The target is a CMP/dCMP-type deaminase domain-containing protein from bacteria.

Target sequence: MISFDEMEQVAHQLISPTQLNKYIKYGHVGAVIQSKSGHIYTGINIDTACSMGFCAEHGAIAEMIKQGETRIIRMIAVNRHGNILPPCGRCREFISQIHPENIHAEVKVTQEKVLLLSELLPFDWKKQY

Starting nanobody, numbered sequentially along its chain: QVQLVESGGGLVQPGGSLRLSCAASGFTVSSVGMYWVRQAPGKGPEWLSHMNKNGIFIKYTDSVKGRFTISRDNAKNTLYLQMNSLKPDDTAVYYCVAMVITRLLLYYWGQGTQVTVSS

A model of the two together, with the target as the first chain:
């Protein structure tokens, strides 16, 4: 099991801003998730024309699911300037649907602060569904 | 086989400078995150500086910021630490460390080079 400081170092390695062509940019954000088994999964953002892009978290999660894992215990993302980025609302909802225990995942939201995913979804529509 | 060999340590007077080198073999220094770490007698390791694989992120711990500079030469597959304005508190064994990302984190350490700062 690795620390948030180690996860941040992994995320820094993912930063590789690239203009692939006139439609596609990627690598401005790096995300790291740690599964319940202690495995590390990583992702980068893909920005596109026509708003078809993916947040860095989506790539990491897609790889995790492909490997047969759904439980997340820790997650972090950083931008190209080294700033910690909390997950966007789409990513918060996405992770919460993958497994009910993911509401307990620890999310680093600033350099100083870690919150549970449940604290980032305080009026979860699924609980009232 | 992954190897990291540090060199350039030695005895230097306070205020002096040293340049440490870390020759890498078995991998390319631009393919992984690289670190400088030091360990003084009776103390835990101190992670001084980090350069990510593409060279975009460079970070320093506060105790060395402004005095130490990490750099690399990809053609020579070598990482460097330029140490200026050395103080007795900088006395330590200095290690080059490579961080390799798989499903787990792997760290490869060199054998270290001694730096001694004394008058």
């Amino acid at each position: 099991m690795i620390s948030f400081d180690e996860m941040e170092q992994v995320a820094h390695q993912l930063i590789s801003p690239t203009q692939l062509n006139k439609y596609i940019k990627y690598g401005h954000v790096g995300a790291v998730i740690q599964s319940k088994s202690g495995h590390i999964y990583t992702g980068i953002n893909i920005d596109t024309a026509c708003s078809m892009g993916f947040c860095a978290e989506h790539g990491a999660i897609a790889e995790m699911i492909k490997q047969g894992e759904t439980r997340i215990i820790r997650m972090i993302a950083v931008n190209r300037h080294g700033n910690i980025l909390p997950p966007c609302g789409r990513c918060r909802e996405f992770i919460s649907q993958i497994h009910p225990e993911n509401i307990h995942a620890e999310v680093k939201v600033t350099q100083e602060k870690v919150l549970l995913l449940s604290e980032l979804l305080p009026f979860d529509w699924k609980k009232q569904y | 086989q992954v190897q990291l060999v540090e060199s350039g340590g030695g005895l230097v007077q306070p205020g002096g400078s040293l340049r440490l080198s870390c020759a890498a073999s078995g991998f390319t220094v631009s393919s992984v995150g690289m670190y400088w770490v030091r360990q003084a007698p009776g103390k835990g390791p101190e992670w001084l500086s980090h350069m990510n694989k593409n060279g975009i992120f460079i970070k320093y711990t506060d105790s060395v910021k402004g005095r130490f500079t990490i750099s690399r030469d990809n053609a020579k597959n070598t990482l460097y630490l330029q140490m200026n304005s050395l103080k007795p508190d900088d006395t330590a064994v200095y290690y080059c460390v490579a961080m390799v990302i798989t499903r787990l984190l792997l760290y490869y350490w060199g054998q270290g080079t001694q730096v001694t700062v004394s008058s």

All structures here, and all verdicts on whether a change strengthens, weakens or preserves binding, are computed rather than measured.

## Round 1: Phe57Ser and Tyr107Asn

Per the model, Phe57Ser in CDR2 and Tyr107Asn in CDR3 together probably impair recognition of the target. In the starting design, Phe57 rests against the target's His12 and Gly82, while Tyr107 hydrogen-bonds to its Glu6. With both aromatic side chains replaced by small polar ones, the binder can no longer be placed reliably, so there are no new contacts to read. Either change, or both, could be responsible. The starting design remains the running best.

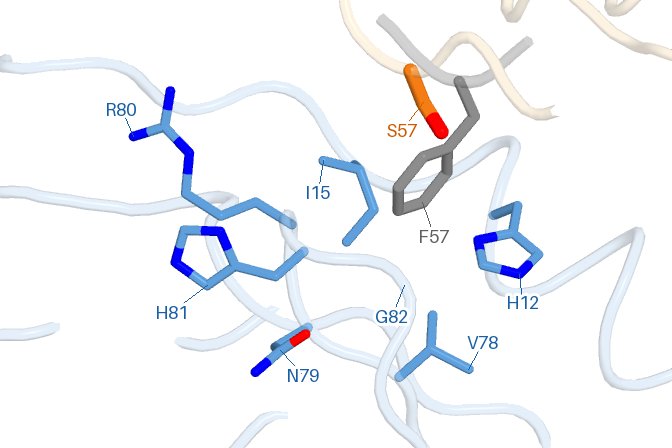
Phe57Ser, with the old side chain in gray, the new one in orange and target residues including His12, Ile15 and Gly82 in blue. The close-ups each come from a single predicted structure, whose polar contacts are dashed; the description keeps to bonds found in a majority of the models.

## Round 2: Arg103Gly

The Arg103Gly variant is predicted to bind less tightly than the running best. This CDR3 arginine lies against the target's His39, Tyr41 and Gln67, forms a salt bridge with Glu63 and pairs backbone to backbone with Ile40. The glycine variant yields no trustworthy pose. Glycine could in principle keep the backbone bond, but it has no side chain to pack or carry charge, which likely explains the loss. Arg103 stays.

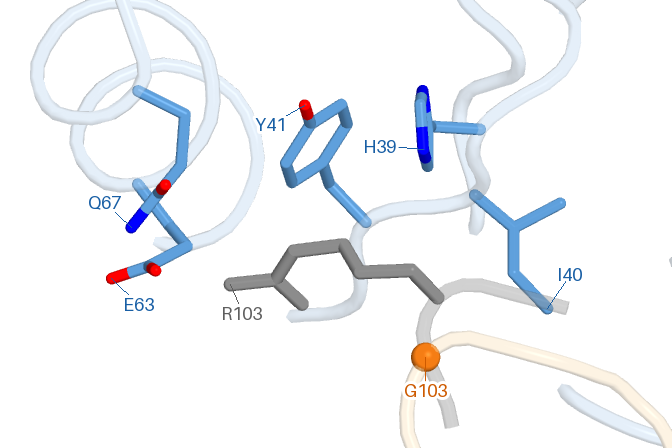
Arg103Gly beside target residues His39, Ile40, Tyr41, Glu63 and Gln67.

## Round 3: Lys53His

Carrying Lys53His in CDR2, the binder is expected to attach more firmly. The lysine only grazes the target's Gln13. Histidine settles against that residue and hydrogen-bonds to the target's Ser16 and to the backbone of Gln13 and Ile15. Its compact ring can both donate and accept hydrogen bonds, which seems to suit this spot where a target helix gives way to a loop. This variant becomes the running best.

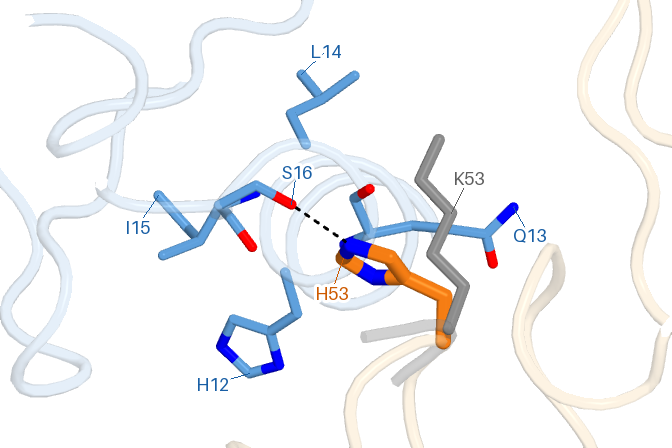
Lys53His with the target stretch from His12 to Ser16.

## Round 4: Ser31Glu

According to the model, Ser31Glu in CDR1 probably leaves recognition intact. Serine and glutamate alike only brush the target's Gln13, so the added length and negative charge apparently find no partner. The running best keeps Ser31.

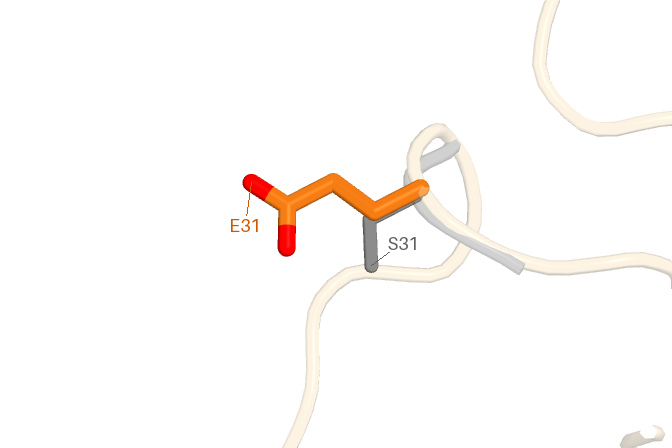
Ser31Glu, with no target residue near enough to be drawn.

## Round 5: Asn52Thr

The Asn52Thr variant is computed to bind more tightly than the running best. In CDR2, asparagine touches the target's His12 and hydrogen-bonds to its backbone. Threonine gives up that bond but fits against both His12 and Gln13. Nearby, the binder's Phe57 gains contact with target His81, while its His53 loses the bond to target Ser16. A snug fit from a short, branched side chain appears to be worth more here than the lost hydrogen bonds. Thr52 is carried forward.

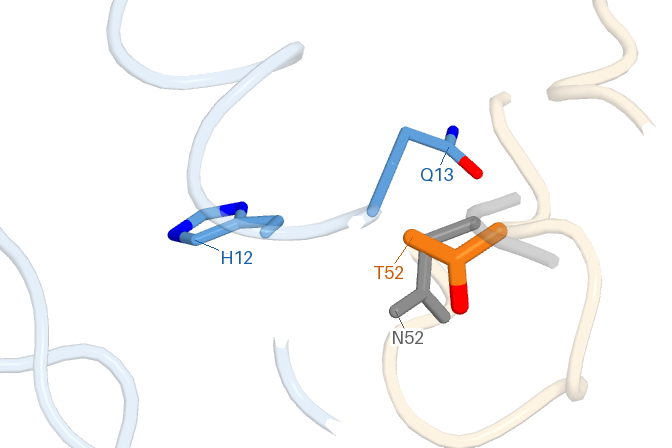
Asn52Thr next to the target's His12 and Gln13.

## Round 6: Phe57Ile

With Phe57Ile, the binder is predicted to attach less firmly. The phenylalanine ring spans two parts of the target, His12 and Ile15 on one side and the Arg80, His81 and Gly82 loop on the other. Isoleucine keeps the first and loses the second, and a new hydrogen bond from binder His50 to target His12 does not compensate. Being hydrophobic is apparently not enough without the ring's reach. Phe57 stays.

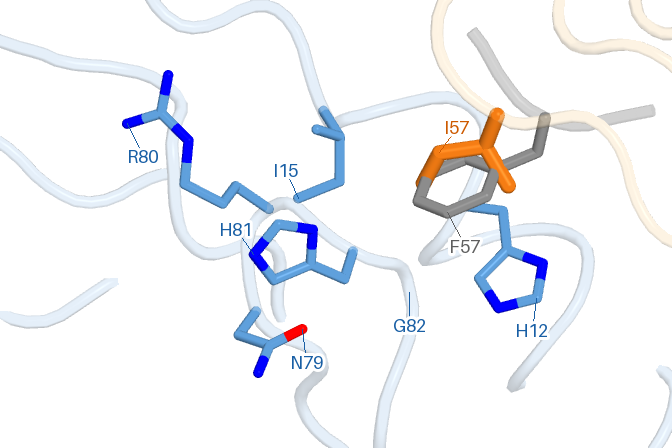
Phe57Ile among target residues His12, Ile15 and Asn79 to Gly82.

## Round 7: Leu105Asn

Per the model, Leu105Asn in CDR3 probably impairs recognition severely. Leucine nestles among the target's Ile2, Glu6, Val10 and Ile40, a largely hydrophobic patch. With asparagine, no dependable pose emerges. The two side chains are broadly similar in size, so the likely problem is polarity: an amide is costly to bury without hydrogen-bond partners. The change is dropped.

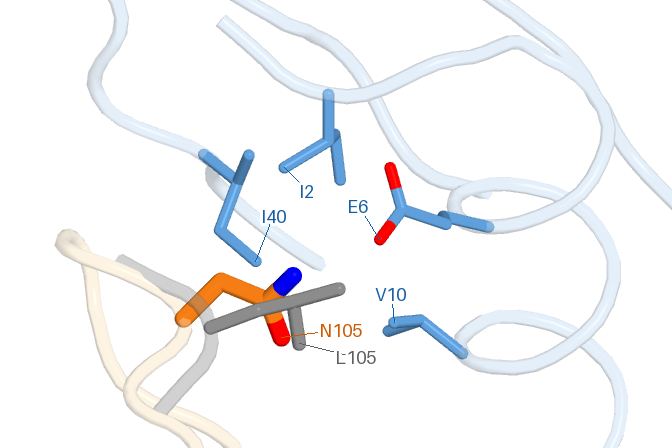
Leu105Asn with the target's Ile2, Glu6, Val10 and Ile40.

## Round 8: Tyr107Trp

The Tyr107Trp variant is modelled as binding about as tightly as the running best. Both residues hydrogen-bond to the target's Glu6. The indole NH can presumably stand in for the tyrosine hydroxyl as a donor, while the larger ring adds nothing evident. Tyr107 is retained.

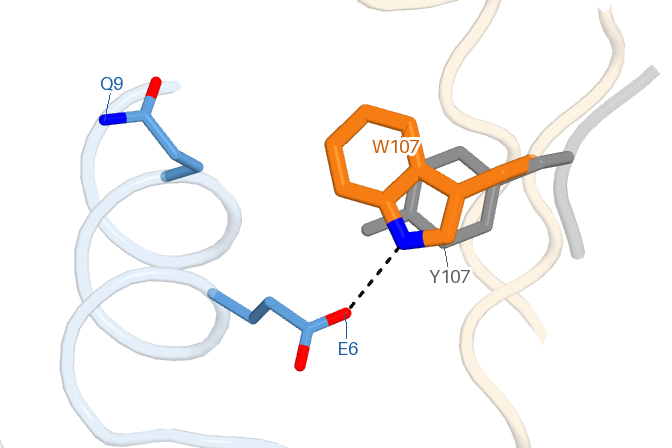
Tyr107Trp near the target's Glu6 and Gln9.

## Round 9: Leu105Ile

Carrying Leu105Ile, the binder is expected to hold the target less firmly. Isoleucine still meets the target's Ile2, Glu6, Val10 and Ile40, but the binder's Met99 loses its contact with Val10. Moving the branch closer to the backbone may disturb how neighboring side chains share this patch, so even an isomer can carry a cost. Leu105 stays.

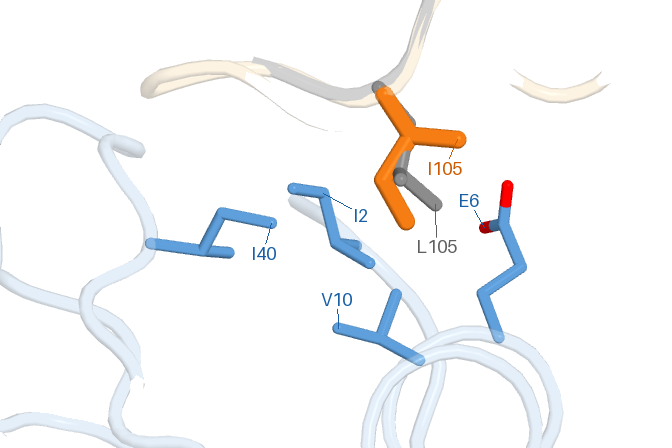
Leu105Ile with target residues Ile2, Glu6, Val10 and Ile40.

## Round 10: Val29Phe

By the model's estimate, Val29Phe in CDR1 probably enhances recognition. Neither residue makes lasting contact with the target. Elsewhere, the binder's Ile56 and Arg103 pick up contacts with target Ile15 and Gln67 respectively, and its Met99 loses touch with target Gln13. An indirect effect on loop shape is possible, but the contacts do not clearly explain the gain. Phe29 joins the running best.

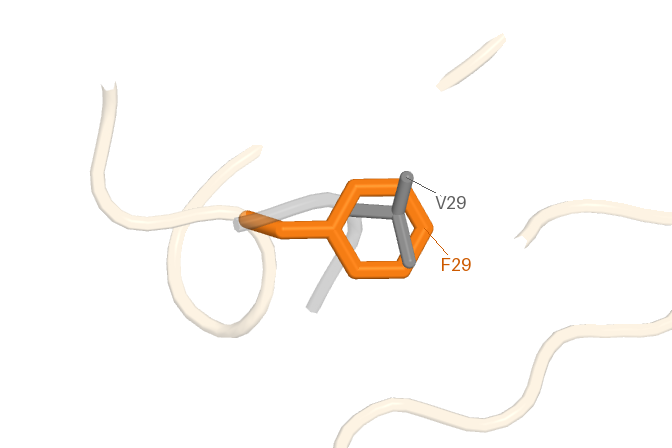
Val29Phe, with no target residue close enough to appear.

## Round 11: Arg103His

The Arg103His variant is predicted to bind about as tightly as the running best. Histidine preserves the contacts with the target's His39, Tyr41 and Gln67 and the backbone pairing with Ile40. A hydrogen bond replaces the salt bridge to target Glu63, and binder Leu104 now reaches His39. Read alongside the glycine result, this suggests that the position needs packing and a polar partner for Glu63, though not necessarily a full charge. The running best keeps Arg103.

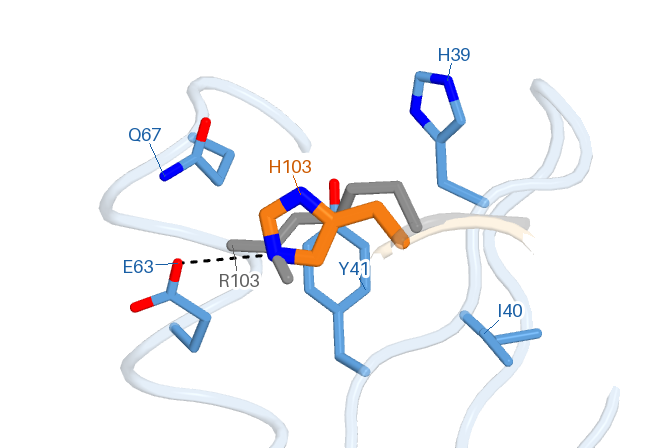
Arg103His beside the target's His39, Ile40, Tyr41, Glu63 and Gln67.

## Round 12: Tyr35Phe and Thr102Gly

With Tyr35Phe in CDR1 and Thr102Gly in CDR3, the binder is computed to attach more firmly. Phe35 still leans on the target's Gln9 but lacks the tyrosine's hydrogen bond to it. Gly102, like the threonine, only skims target Ile40. Next door, the binder's Arg103 gains a further hydrogen bond to the Ile40 backbone and loses contact with target Gln67. Glycine may let the loop settle against the target strand, but neither change is tried alone, so the credit belongs to the pair. Both are carried forward.

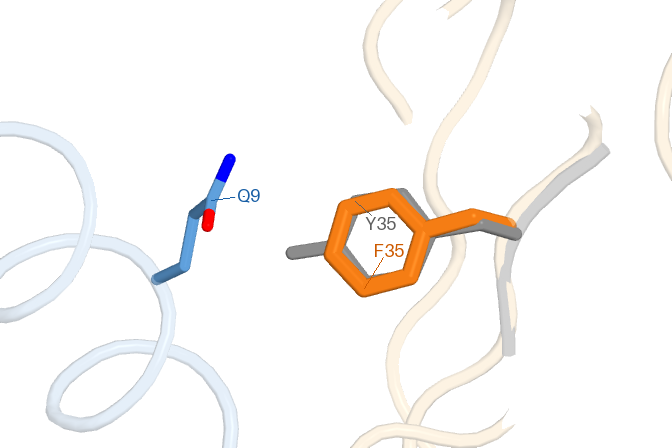
Tyr35Phe next to the target's Gln9.

## Round 13: His50Ser

Per the model, His50Ser in CDR2 probably preserves recognition. Histidine touches the target's Gln9, whereas serine makes no persistent contact. Target Gln13 also loses its hydrogen bond to the backbone of binder Ser31 and its packing with binder His53. These contacts appear dispensable here, so not everything seen at an interface need contribute much. With no gain, His50 remains.

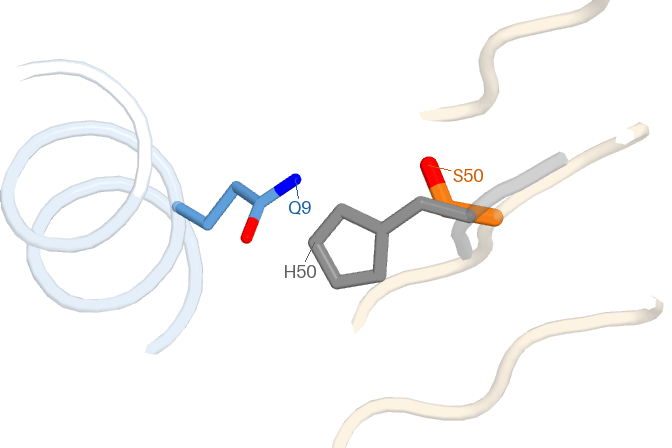
His50Ser near the target's Gln9.

## Round 14: Thr52Ala

The Thr52Ala variant is predicted to bind far less tightly than the running best. Threonine fits against the target's His12 and Gln13, while alanine scarcely reaches His12. The binder's Ser31 and His53 also lose hydrogen bonds to Gln13, and a new salt bridge between binder Lys59 and target Glu8 does not make up the difference. Threonine probably both fills space and positions its neighbor His53. It stays.

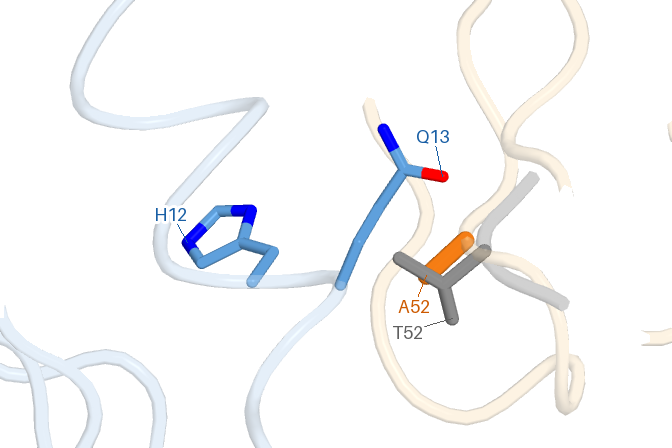
Thr52Ala with target residues His12 and Gln13.

## Round 15: Leu105His

Carrying Leu105His, the binder is expected to attach much less firmly. Histidine keeps contact with the target's Ile2 and Glu6 but loses Val10. Other binder residues shift too: Tyr107 trades its hydrogen bond to target Glu6 for one to Gln9, and Ser31 and His53 lose contacts with target Gln13. New packing by binder Met99 and Leu104 does not offset this. As with asparagine, a polar side chain seems ill suited to the hydrophobic patch. Leu105 is kept.

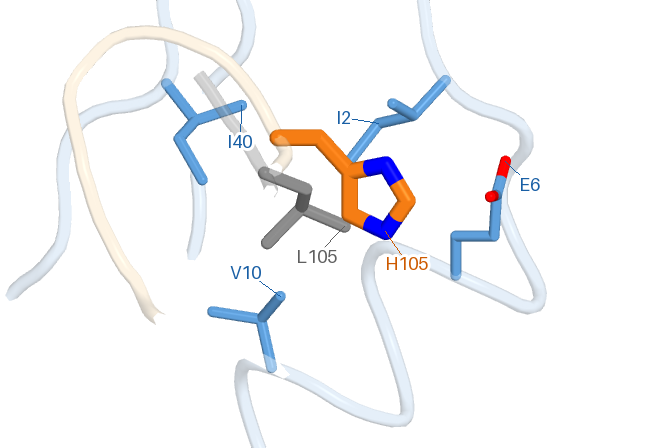
Leu105His among the target's Ile2, Glu6, Val10 and Ile40.

## Round 16: Gly102Arg

In the model, Gly102Arg probably weakens recognition sharply. Glycine lightly touches the target's Ile40, while arginine finds no stable partner, and binder Arg103 loses the extra hydrogen bond to the Ile40 backbone gained in round 12. A bulky, charged residue may keep the loop from lying close to the strand, although that bond alone may not explain so large a drop. Gly102 stays.

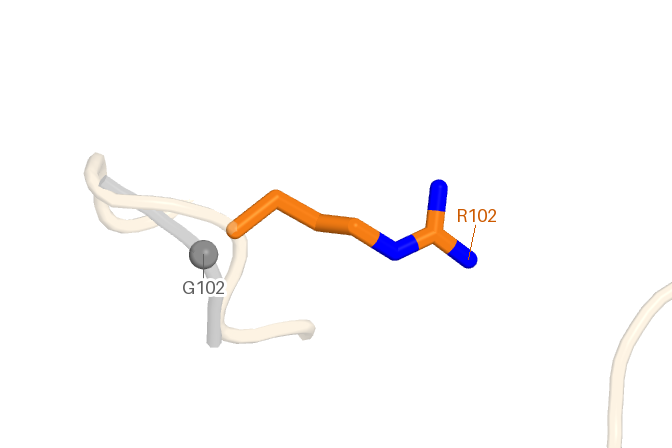
Gly102Arg, with no target residue within drawing range.

## The resulting design

The overall best is the design from round 12, which carries Val29Phe, Tyr35Phe, Asn52Thr, Lys53His and Thr102Gly. It is predicted to bind far better than the starting nanobody, and its interface is modelled with confidence.

Final sequence: QVQLVESGGGLVQPGGSLRLSCAASGFTFSSVGMFWVRQAPGKGPEWLSHMTHNGIFIKYTDSVKGRFTISRDNAKNTLYLQMNSLKPDDTAVYYCVAMVIGRLLLYYWGQGTQVTVSS

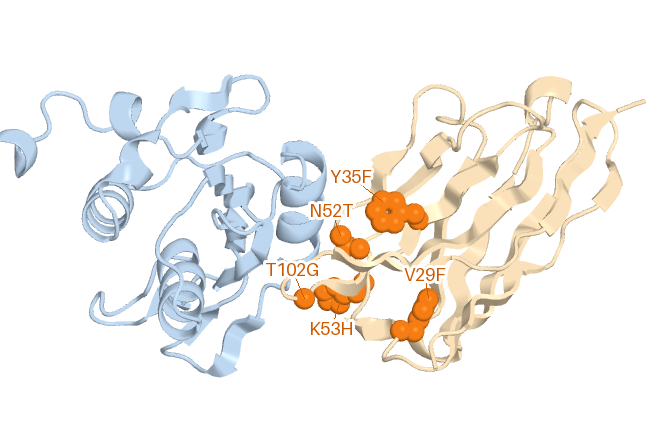
The whole final complex, with the target in pale blue, the binder in pale orange and side chains that differ from the start as orange spheres.

## What this target wants

The predictions favor a binder that covers the target's helical face from Glu6 to Gln13 and holds on at both sides. In CDR2, they favor a short, branched threonine at 52 against target His12 and Gln13, a hydrogen-bonding histidine at 53, and an aromatic ring at 57 that reaches the target's Arg80 to Gly82 loop. In CDR3, they favor leucine at 105 on the patch around target Ile2 and Val10, and arginine or histidine at 103 to lie along the His39 to Tyr41 strand and engage Glu63. Tyrosine and tryptophan serve about equally at 107 as donors to target Glu6.

Phenylalanine at binder position 29 is also favored, apparently indirectly, as is the pairing of Phe35 with Gly102. Positions 31 and 50 tolerate the substitutions tried. The predictions argue against polar residues or even isoleucine at 105, against trimming 52 to alanine or 103 to glycine, against giving up the ring at 57, and against arginine at 102.